Mutating a nanobody against phage antitermination protein Q

The target was phage antitermination protein Q from Moraxella: MNEYKEWGKWVRHDPDRLSAKSSWGLVMRNNVPMGYDNYRMTDERGCQIDAAVASLASYSKVCAHVFVMTYVYGWSRDKIAKEYMTELMYQNTGRKATRFDVKDRLLVAEGYVAGITNIC

The starting nanobody, numbered sequentially along its chain, was: QVKLQQSGGGLVQPGGSLRLSCAASESPPIILAMGWYRQAPGNQRELVATITDEGTINYADSVKGRFTISRDNAKNTVYLQMNNLEPGDTAVYYCNLLLLGPDLKVKKYWGQGTQVTVSS

Modelled complex:
Amino acid sequence: MNEYKEWGKWVRHDPDRLSAKSSWGLVMRNNVPMGYDNYRMTDERGCQIDAAVASLASYSKVCAHVFVMTYVYGWSRDKIAKEYMTELMYQNTGRKATRFDVKDRLLVAEGYVAGITNIC
Amino acid sequence: QVKLQQSGGGLVQPGGSLRLSCAASESPPIILAMGWYRQAPGNQRELVATITDEGTINYADSVKGRFTISRDNAKNTVYLQMNNLEPGDTAVYYCNLLLLGPDLKVKKYWGQGTQVTVSS
């Protein structure tokens, strides 16, 4: 059972659980696809993960966005590549984004979140 | 609506320097990247320099070592320092901004353009 998928369900029960203080949080919260699937996530652990994602957004909004799109929105890597990353990638590299570009950002995001939330 | 205000162009002799600025007049919710493009008469608009939210910088080969892109995140402003200018640098320079809109669409915005003329 993937803890971050459970976190995504926890957020979908109440989009205000994406608590980031910047304009980042407002955009992402307003687009959460609300749902009521059962989940295994305490409020304490959910808040720790949320805080880690907000912290990640200070270093890389793209990595934080990919994490939320994956686990809260349930977007596939191909969908994220096509609908989110392609214009950014095209401007910076001259090529379209692929699911592997998304995978790279997701691995960074997961490592960052794990590093913060598994202390102590 | 996001508006980009450019400044800093003008006429300069070969070997001279100019600094271009581009500031967002409103706080956009999520900036993904900023950049500079240029267009000489009769040519297509071409990339000069980009800087991403992650801090990744890309330069066109024709300006490497002479131009420096930087940003001030507190002011939502991007700068282009242009040194050792050549007649071939003569163009209208456009800044641009990529942002994630409230509908999760990536949007590209352009400044009004600033004329840079390098002539003896």

All structures and changes in binding described here were computed, not measured in the laboratory.

The first mutant changed CDR3 residues Leu100 to Ile, Gly101 to Ser and Lys108 to Arg. In the starting design, which served as the reference, Leu100 lay against target His65 and Tyr84, Gly101 grazed target Val27, and Lys108 formed a salt bridge with target Glu87. Together, the mutations severely compromised the predicted affinity. No reliable complex emerged, so the cause could not be traced.

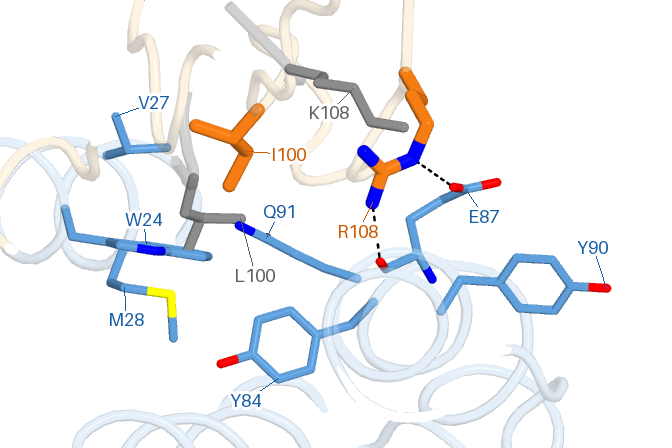
Leu100 to Ile and Lys108 to Arg near target Tyr84 and Glu87, with old side chains gray, new ones orange and target residues blue. The close-ups each come from a single predicted structure, whose polar contacts are dashed; the text counts only contacts that most of the models share.

In CDR2, Glu54 to Val was paired with Asn58 to Asp. Glu54 had hydrogen-bonded to target Ser60, and Asn58 to the backbone of target Asn92. The predicted consequence for complex formation was a large loss, with no dependable binding geometry. Valine has no hydrogen-bonding side chain and aspartate lacks asparagine's donor group, so either might have been responsible.

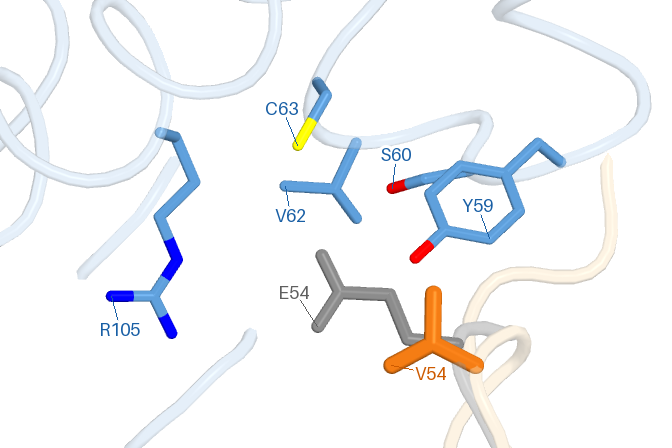
Glu54 to Val near target Ser60, Val62 and Arg105.

Next came Leu32 to Ile, Asp53 to Gln and Asp103 to Leu. Asp53 in CDR2 held target Lys61 through a salt bridge and a hydrogen bond to its backbone. Leu32 in CDR1 only brushed target Val62, His65, Tyr84 and Leu88, as Asp103 in CDR3 did target Asn31. Introducing these mutations greatly decreased the predicted affinity and left the nanobody's placement uncertain. Losing the charge opposite Lys61 was a plausible, though untested, cause.

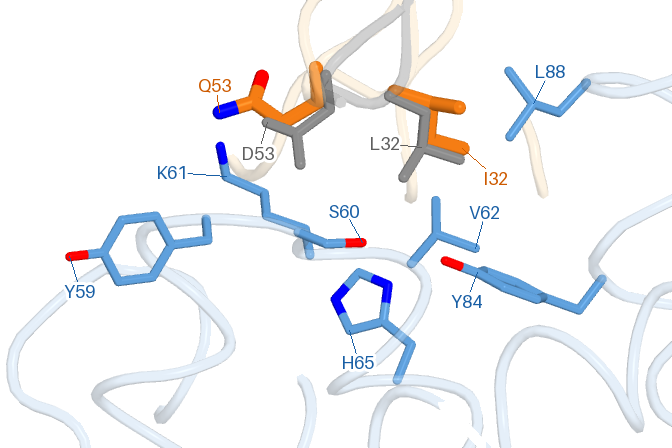
Leu32 to Ile and Asp53 to Gln, overlaid on the reference pose near target Lys61, Val62 and Leu88.

Another mutant combined Asp53 to Gly, Pro102 to Leu and Leu104 to Thr. Asp53 was the partner of target Lys61, the backbone of Pro102 hydrogen-bonded to target Asn31, and Leu104 nestled against target Asn31, Tyr73 and Trp75. This combination was predicted to hinder binding greatly, and yielded no trustworthy structure. It removed a charge, a loop-stiffening proline and hydrophobic bulk at once, any of which could have mattered.

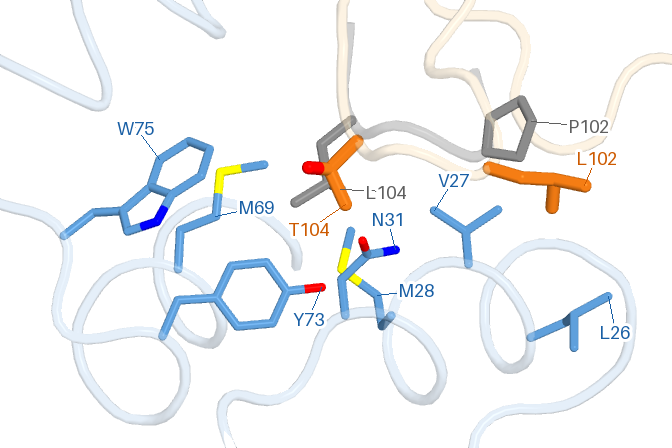
Pro102 to Leu and Leu104 to Thr near target Asn31, Tyr73 and Trp75.

Thr50 to Tyr altered a CDR2 residue that touched target Gln91 and hydrogen-bonded to target Asn92. In the prediction, this mutant bound less strongly than the reference. Tyrosine still met Gln91 but lost the bond to Asn92, while binder Glu54 traded packing on target Ser60 for Val62, and binder Pro29 left target Val27. The ring was probably too large to use its hydroxyl as threonine had.

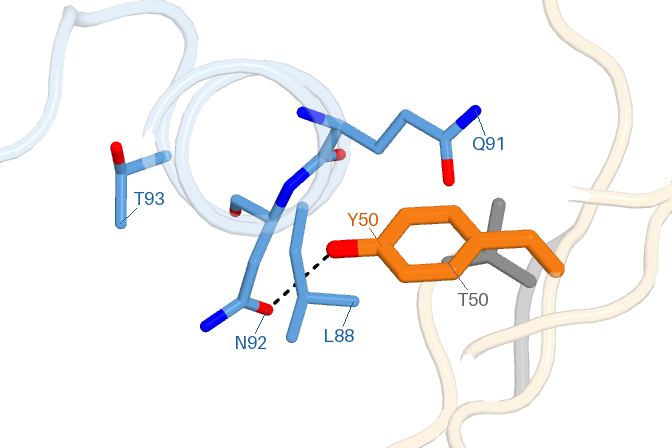
Thr50 to Tyr beside target Gln91 and Asn92.

Asp103 to Val changed a CDR3 residue that only skimmed target Asn31. It gave a lower predicted affinity. Valine made the same faint contact, so the interface offered no explanation; aspartate may simply have suited the loop's shape better.

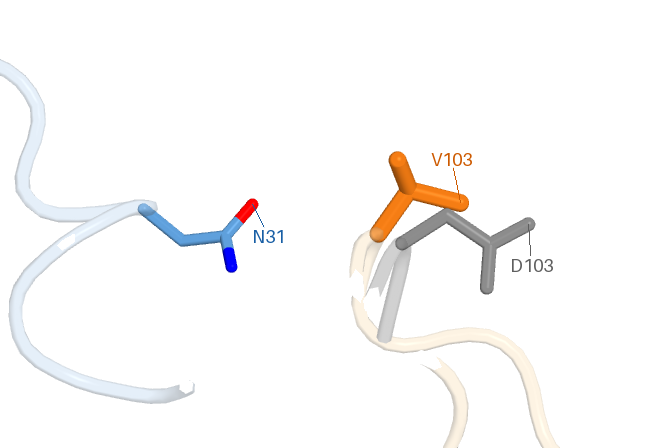
Asp103 to Val beside target Asn31.

Ala33 to Lys in CDR1 was then joined with Leu104 to Met and Lys108 to Ser. Ala33 had been marginally in touch with target Leu88 and Gln91, Leu104 occupied the target's Tyr73 and Trp75 patch, and Lys108 paired with target Glu87. The computed result was a loss in binding. The nanobody shifted: Lys33 hydrogen-bonded to Gln91, Met104 also reached target Val27 and Met28, and binder Lys105 paired with target Glu83. However, the Glu87 salt bridge disappeared, as did CDR1 contacts with target Val27 and His65 and a hydrogen bond to Ser23. The new interactions apparently did not repay those losses.

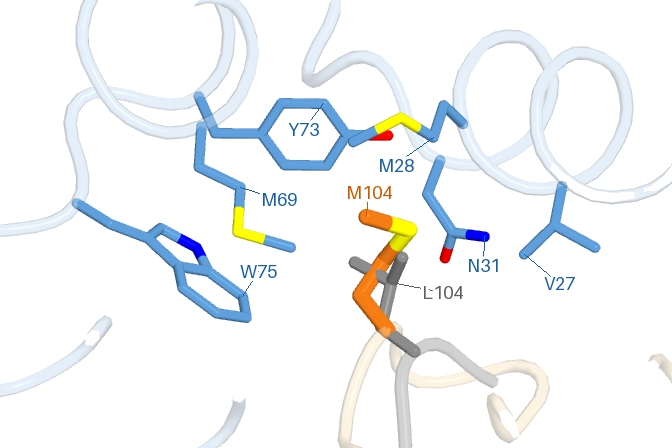
Leu104 to Met among target Val27, Met28, Asn31, Tyr73 and Trp75.

Leu104 to Tyr, made alone, replaced the side chain resting on target Asn31, Tyr73 and Trp75. It sharply decreased the predicted affinity, and no convincing complex formed. Although this patch was partly aromatic, it appeared to suit leucine better than a larger, rigid ring with a polar tip.

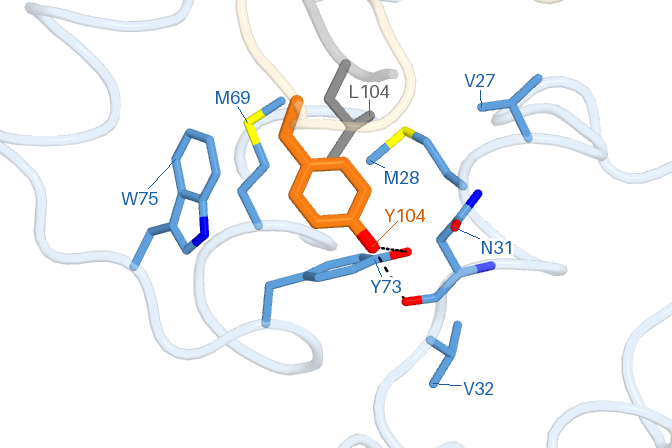
Leu104 to Tyr near target Asn31, Met69, Tyr73 and Trp75.

Leu32 to Ile was also tested alone, where leucine lightly touched target Val62, His65, Tyr84 and Leu88. It was predicted to be binding-neutral. Isoleucine settled against Val62, while binder Pro29 lost contact with target Val27. Either hydrophobic shape seemed acceptable, shifting suspicion in the earlier triple mutant toward positions 53 and 103.

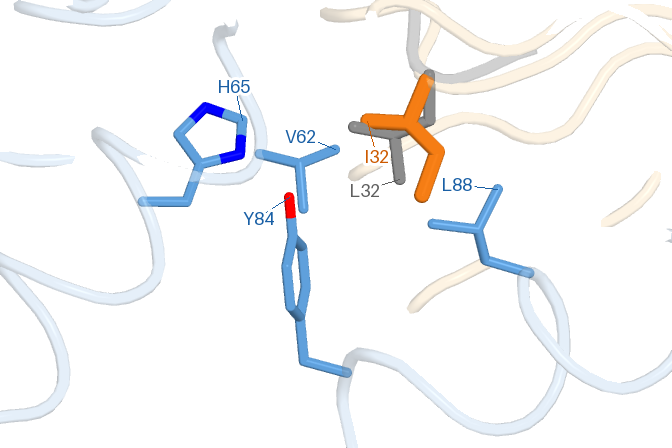
Leu32 to Ile near target Val62, His65, Tyr84 and Leu88.

Ala33 to Asp lengthened the small CDR1 side chain at the edge of target Leu88 and Gln91. The mutant was predicted to bind more strongly and became the reference. Asp33 rested on Leu88 and hydrogen-bonded to target Asn92. Binder Ile30 and Leu32 now met target Lys61, and Leu32 closed on Leu88, although Pro29 left target Val27. A short hydrogen-bond acceptor probably suited the Asn92 amide and helped seat CDR1.

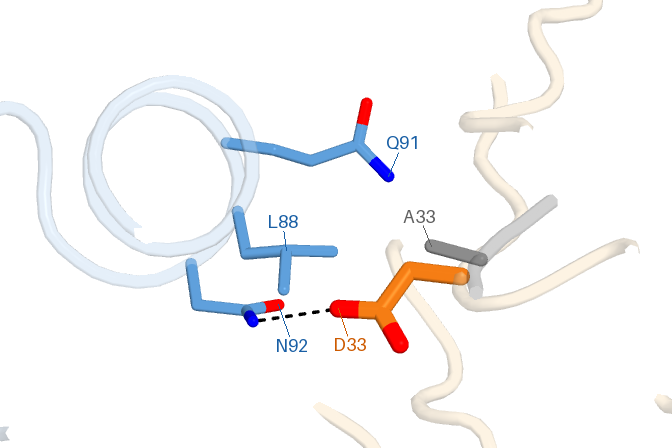
Ala33 to Asp beside target Leu88, Gln91 and Asn92.

On this background, CDR3 received Asn96 to Tyr, Leu104 to Ile and Val106 to Met. Asn96 had hydrogen-bonded to target Gln91, Leu104 lay on the target's Tyr73 and Trp75 patch, and Val106 contacted target Tyr84, Glu87 and Leu88. The predicted affinity was badly compromised. Ile104 added contact with target Val27 and Met106 a backbone hydrogen bond with target Glu83, but Tyr96 touched Gln91 without bonding to it, and binder Asp33 lost both Leu88 and Asn92. Disruption around Gln91 and Asn92 may have outweighed the additions.

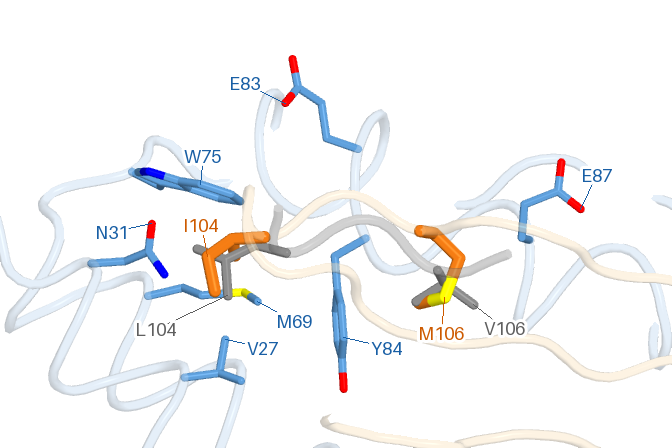
Leu104 to Ile and Val106 to Met near target Trp75, Glu83, Tyr84 and Glu87.

Ile30 to Val in CDR1 was paired with Leu98 to Ile in CDR3. Ile30 had contacted target Trp24, Val27, Lys61 and His65, and Leu98 target Leu88 and Gln91. The modelled effect on complex formation was a gain, and both mutations entered the reference. Val30 lay against target Ser23 and Val27, Ile98 added target Glu87, and binder Leu100 reached Val27. Binder Lys105 lost a salt bridge to target Glu83, and Val106 left Leu88. These small hydrophobic adjustments perhaps improved the fit, though their separate contributions were unknown.

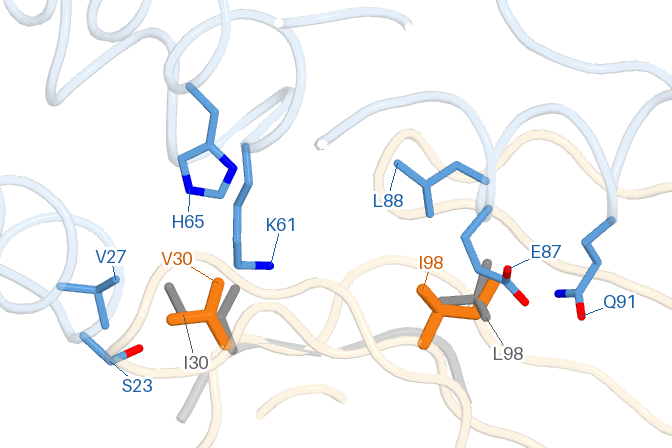
Ile30 to Val and Leu98 to Ile near target Ser23, Val27, Glu87, Leu88 and Gln91.

Leu99 to Val shortened a CDR3 residue with no lasting target contact. The predicted affinity was essentially unchanged, and the reference was retained. Valine also stayed clear of the target, which probably explained the tolerance, although binder Val30 regained target Trp24.

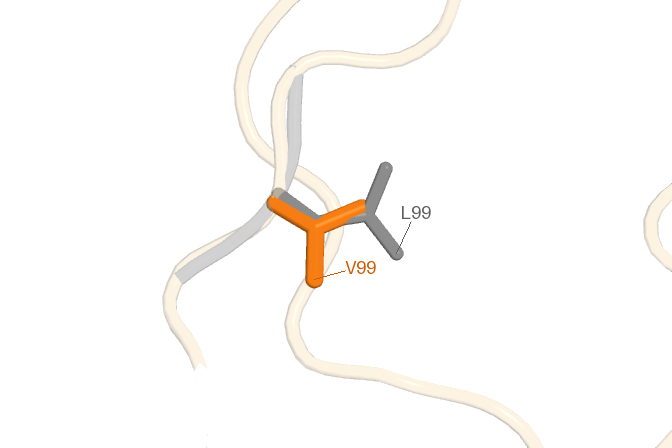
Leu99 to Val, with no target residue close enough to show.

Pro29 to Tyr replaced a CDR1 residue that by now only grazed target Ser23. It was computed to be binding-neutral and was not adopted. Tyrosine made equally slight contact, suggesting that its ring found no surface to use.

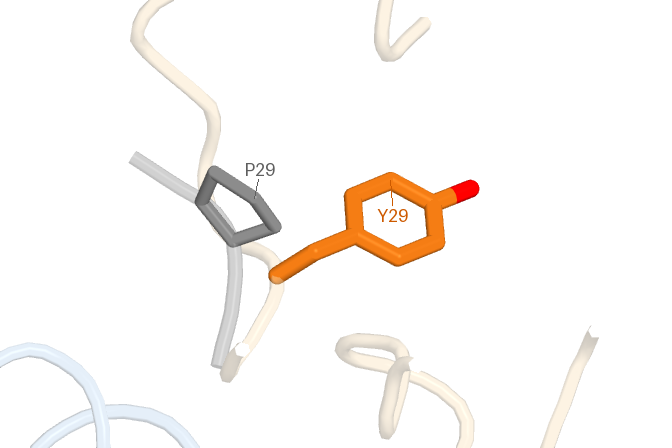
Pro29 to Tyr, with no target residue in view.

Pro29 to Tyr and Leu99 to Val were then combined with Pro28 to Asp. Both CDR1 prolines had faintly touched target Ser23, and Leu99 lay away from the target. The mutant was predicted to bind more strongly than the reference and replaced it. Asp28 merely brushed target Val27 and the other two made no persistent contact, so direct interactions did not explain the gain. Removing consecutive prolines may have let CDR1 relax. Asp28 was never tested alone, so the benefit could have required the combination.

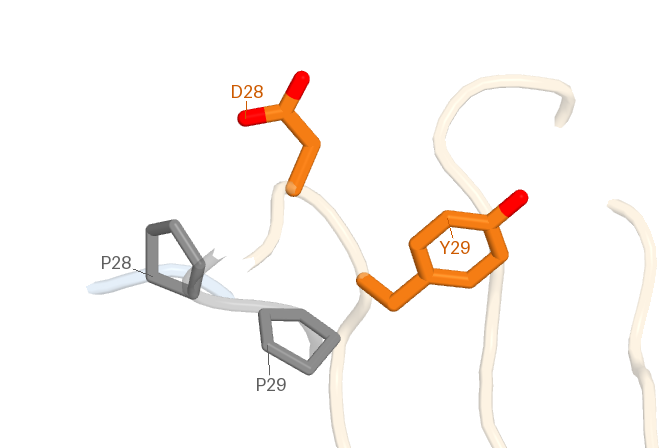
Pro28 to Asp and Pro29 to Tyr, with the previous binder overlaid on the new pose and no target residue close enough to show.

Leu32 to Ile was revisited with leucine now seated against target Lys61, Tyr84 and Leu88. The predicted affinity was conserved, and leucine was kept. Isoleucine retained Tyr84 and Leu88 but not Lys61, while binder Glu54 gained a salt bridge to target Arg105. The position again seemed to accept either isomer.

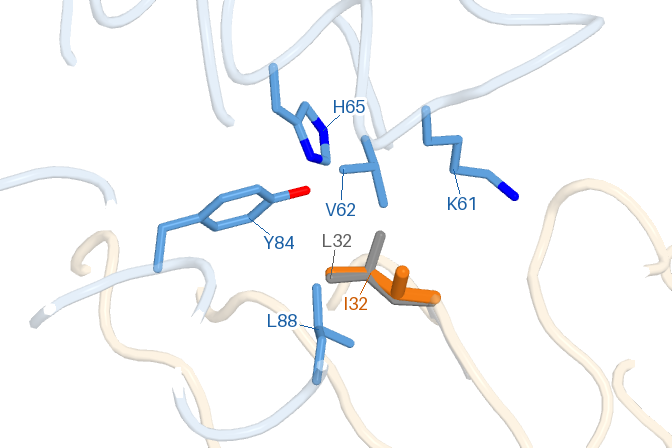
Leu32 to Ile near target Lys61, Tyr84 and Leu88.

Ile98 to Met was combined with Leu104 to Tyr. Ile98 lay along target Glu87, Leu88 and Gln91, and Leu104 against target Asn31, Tyr73 and Trp75. The prediction was a large loss in binding. Met98 kept the same partners, and Tyr104 spread onto target Val27, Met28 and Met69, hydrogen-bonding to Tyr73 and the Val27 backbone. Yet binder Asn96 lost its bond to Gln91, and Leu100 left target His65. Given its earlier result alone, tyrosine was the likelier cause, perhaps displacing CDR3 despite its richer local contacts.

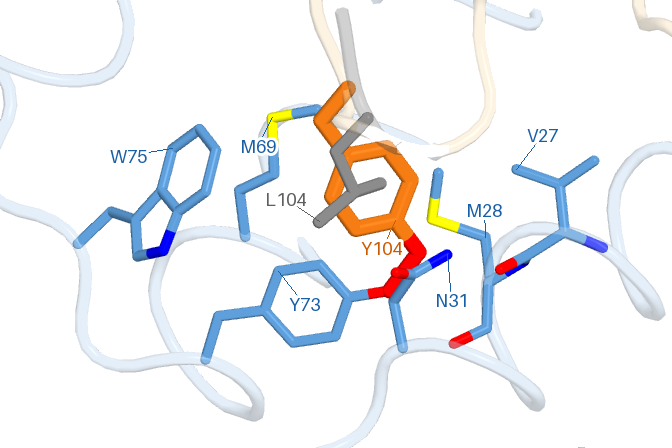
Leu104 to Tyr among target Val27, Met28, Met69, Tyr73 and Trp75.

Tyr29 to Phe removed the hydroxyl from a CDR1 residue without stable target contact. It left the predicted affinity about the same and was not kept. Phenylalanine only skimmed target Ser23, consistent with a peripheral position.

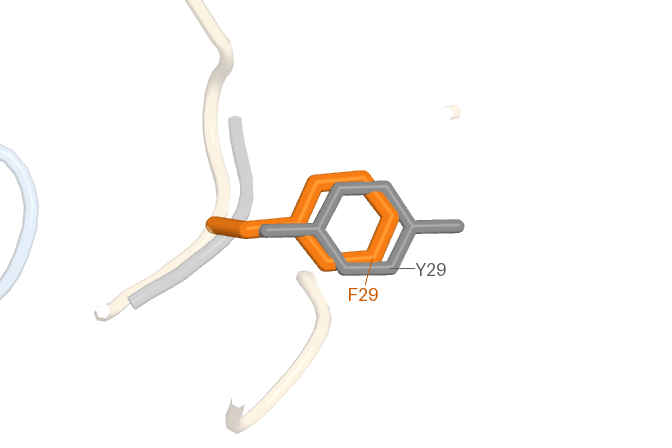
Tyr29 to Phe, with no target residue near enough to appear.

The best design carried Pro28 to Asp, Pro29 to Tyr, Ile30 to Val, Ala33 to Asp, Leu98 to Ile and Leu99 to Val, and was predicted to bind far better than the starting nanobody. Its sequence was: QVKLQQSGGGLVQPGGSLRLSCAASESDYVILDMGWYRQAPGNQRELVATITDEGTINYADSVKGRFTISRDNAKNTVYLQMNNLEPGDTAVYYCNLIVLGPDLKVKKYWGQGTQVTVSS

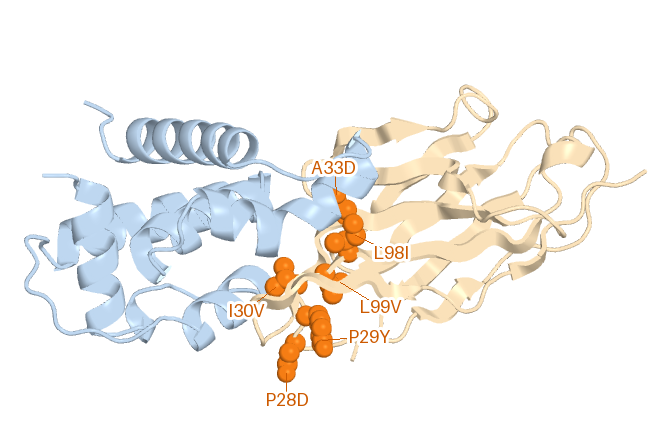
The final complex, with the target pale blue, the binder pale orange and the mutated side chains as orange spheres.

Overall, the predictions favored moderately sized aliphatic side chains against the target's helices. In the final model, binder Val30 met target Trp24, Val27, Lys61 and His65. Binder Leu32, Ile98, Leu100 and Val106 covered the surface around target Tyr84, Glu87 and Leu88, with isoleucine equally acceptable at 32. Binder Leu104 lay against target Tyr73 and Trp75, and every mutant replacing it fared worse, though only tyrosine was tested alone.

The favored polar contacts joined binder Asp33 to target Asn92, binder Asn96 and framework Tyr37 to target Gln91, binder Asp53 to target Lys61, binder Glu54 to target Ser60, and the binder's Pro102 backbone to target Asn31. Of these, only Asp33 was supported by an isolated mutation. Positions 29 and 99 tolerated the changes tried. The predictions argued against tyrosine at 50 or 104, valine at 103, and combinations that removed the polar side chains at 53, 54 or 96 or the lysine facing target Glu87. They favored side chains that fitted without disturbing their neighbors over larger ones that merely added contacts.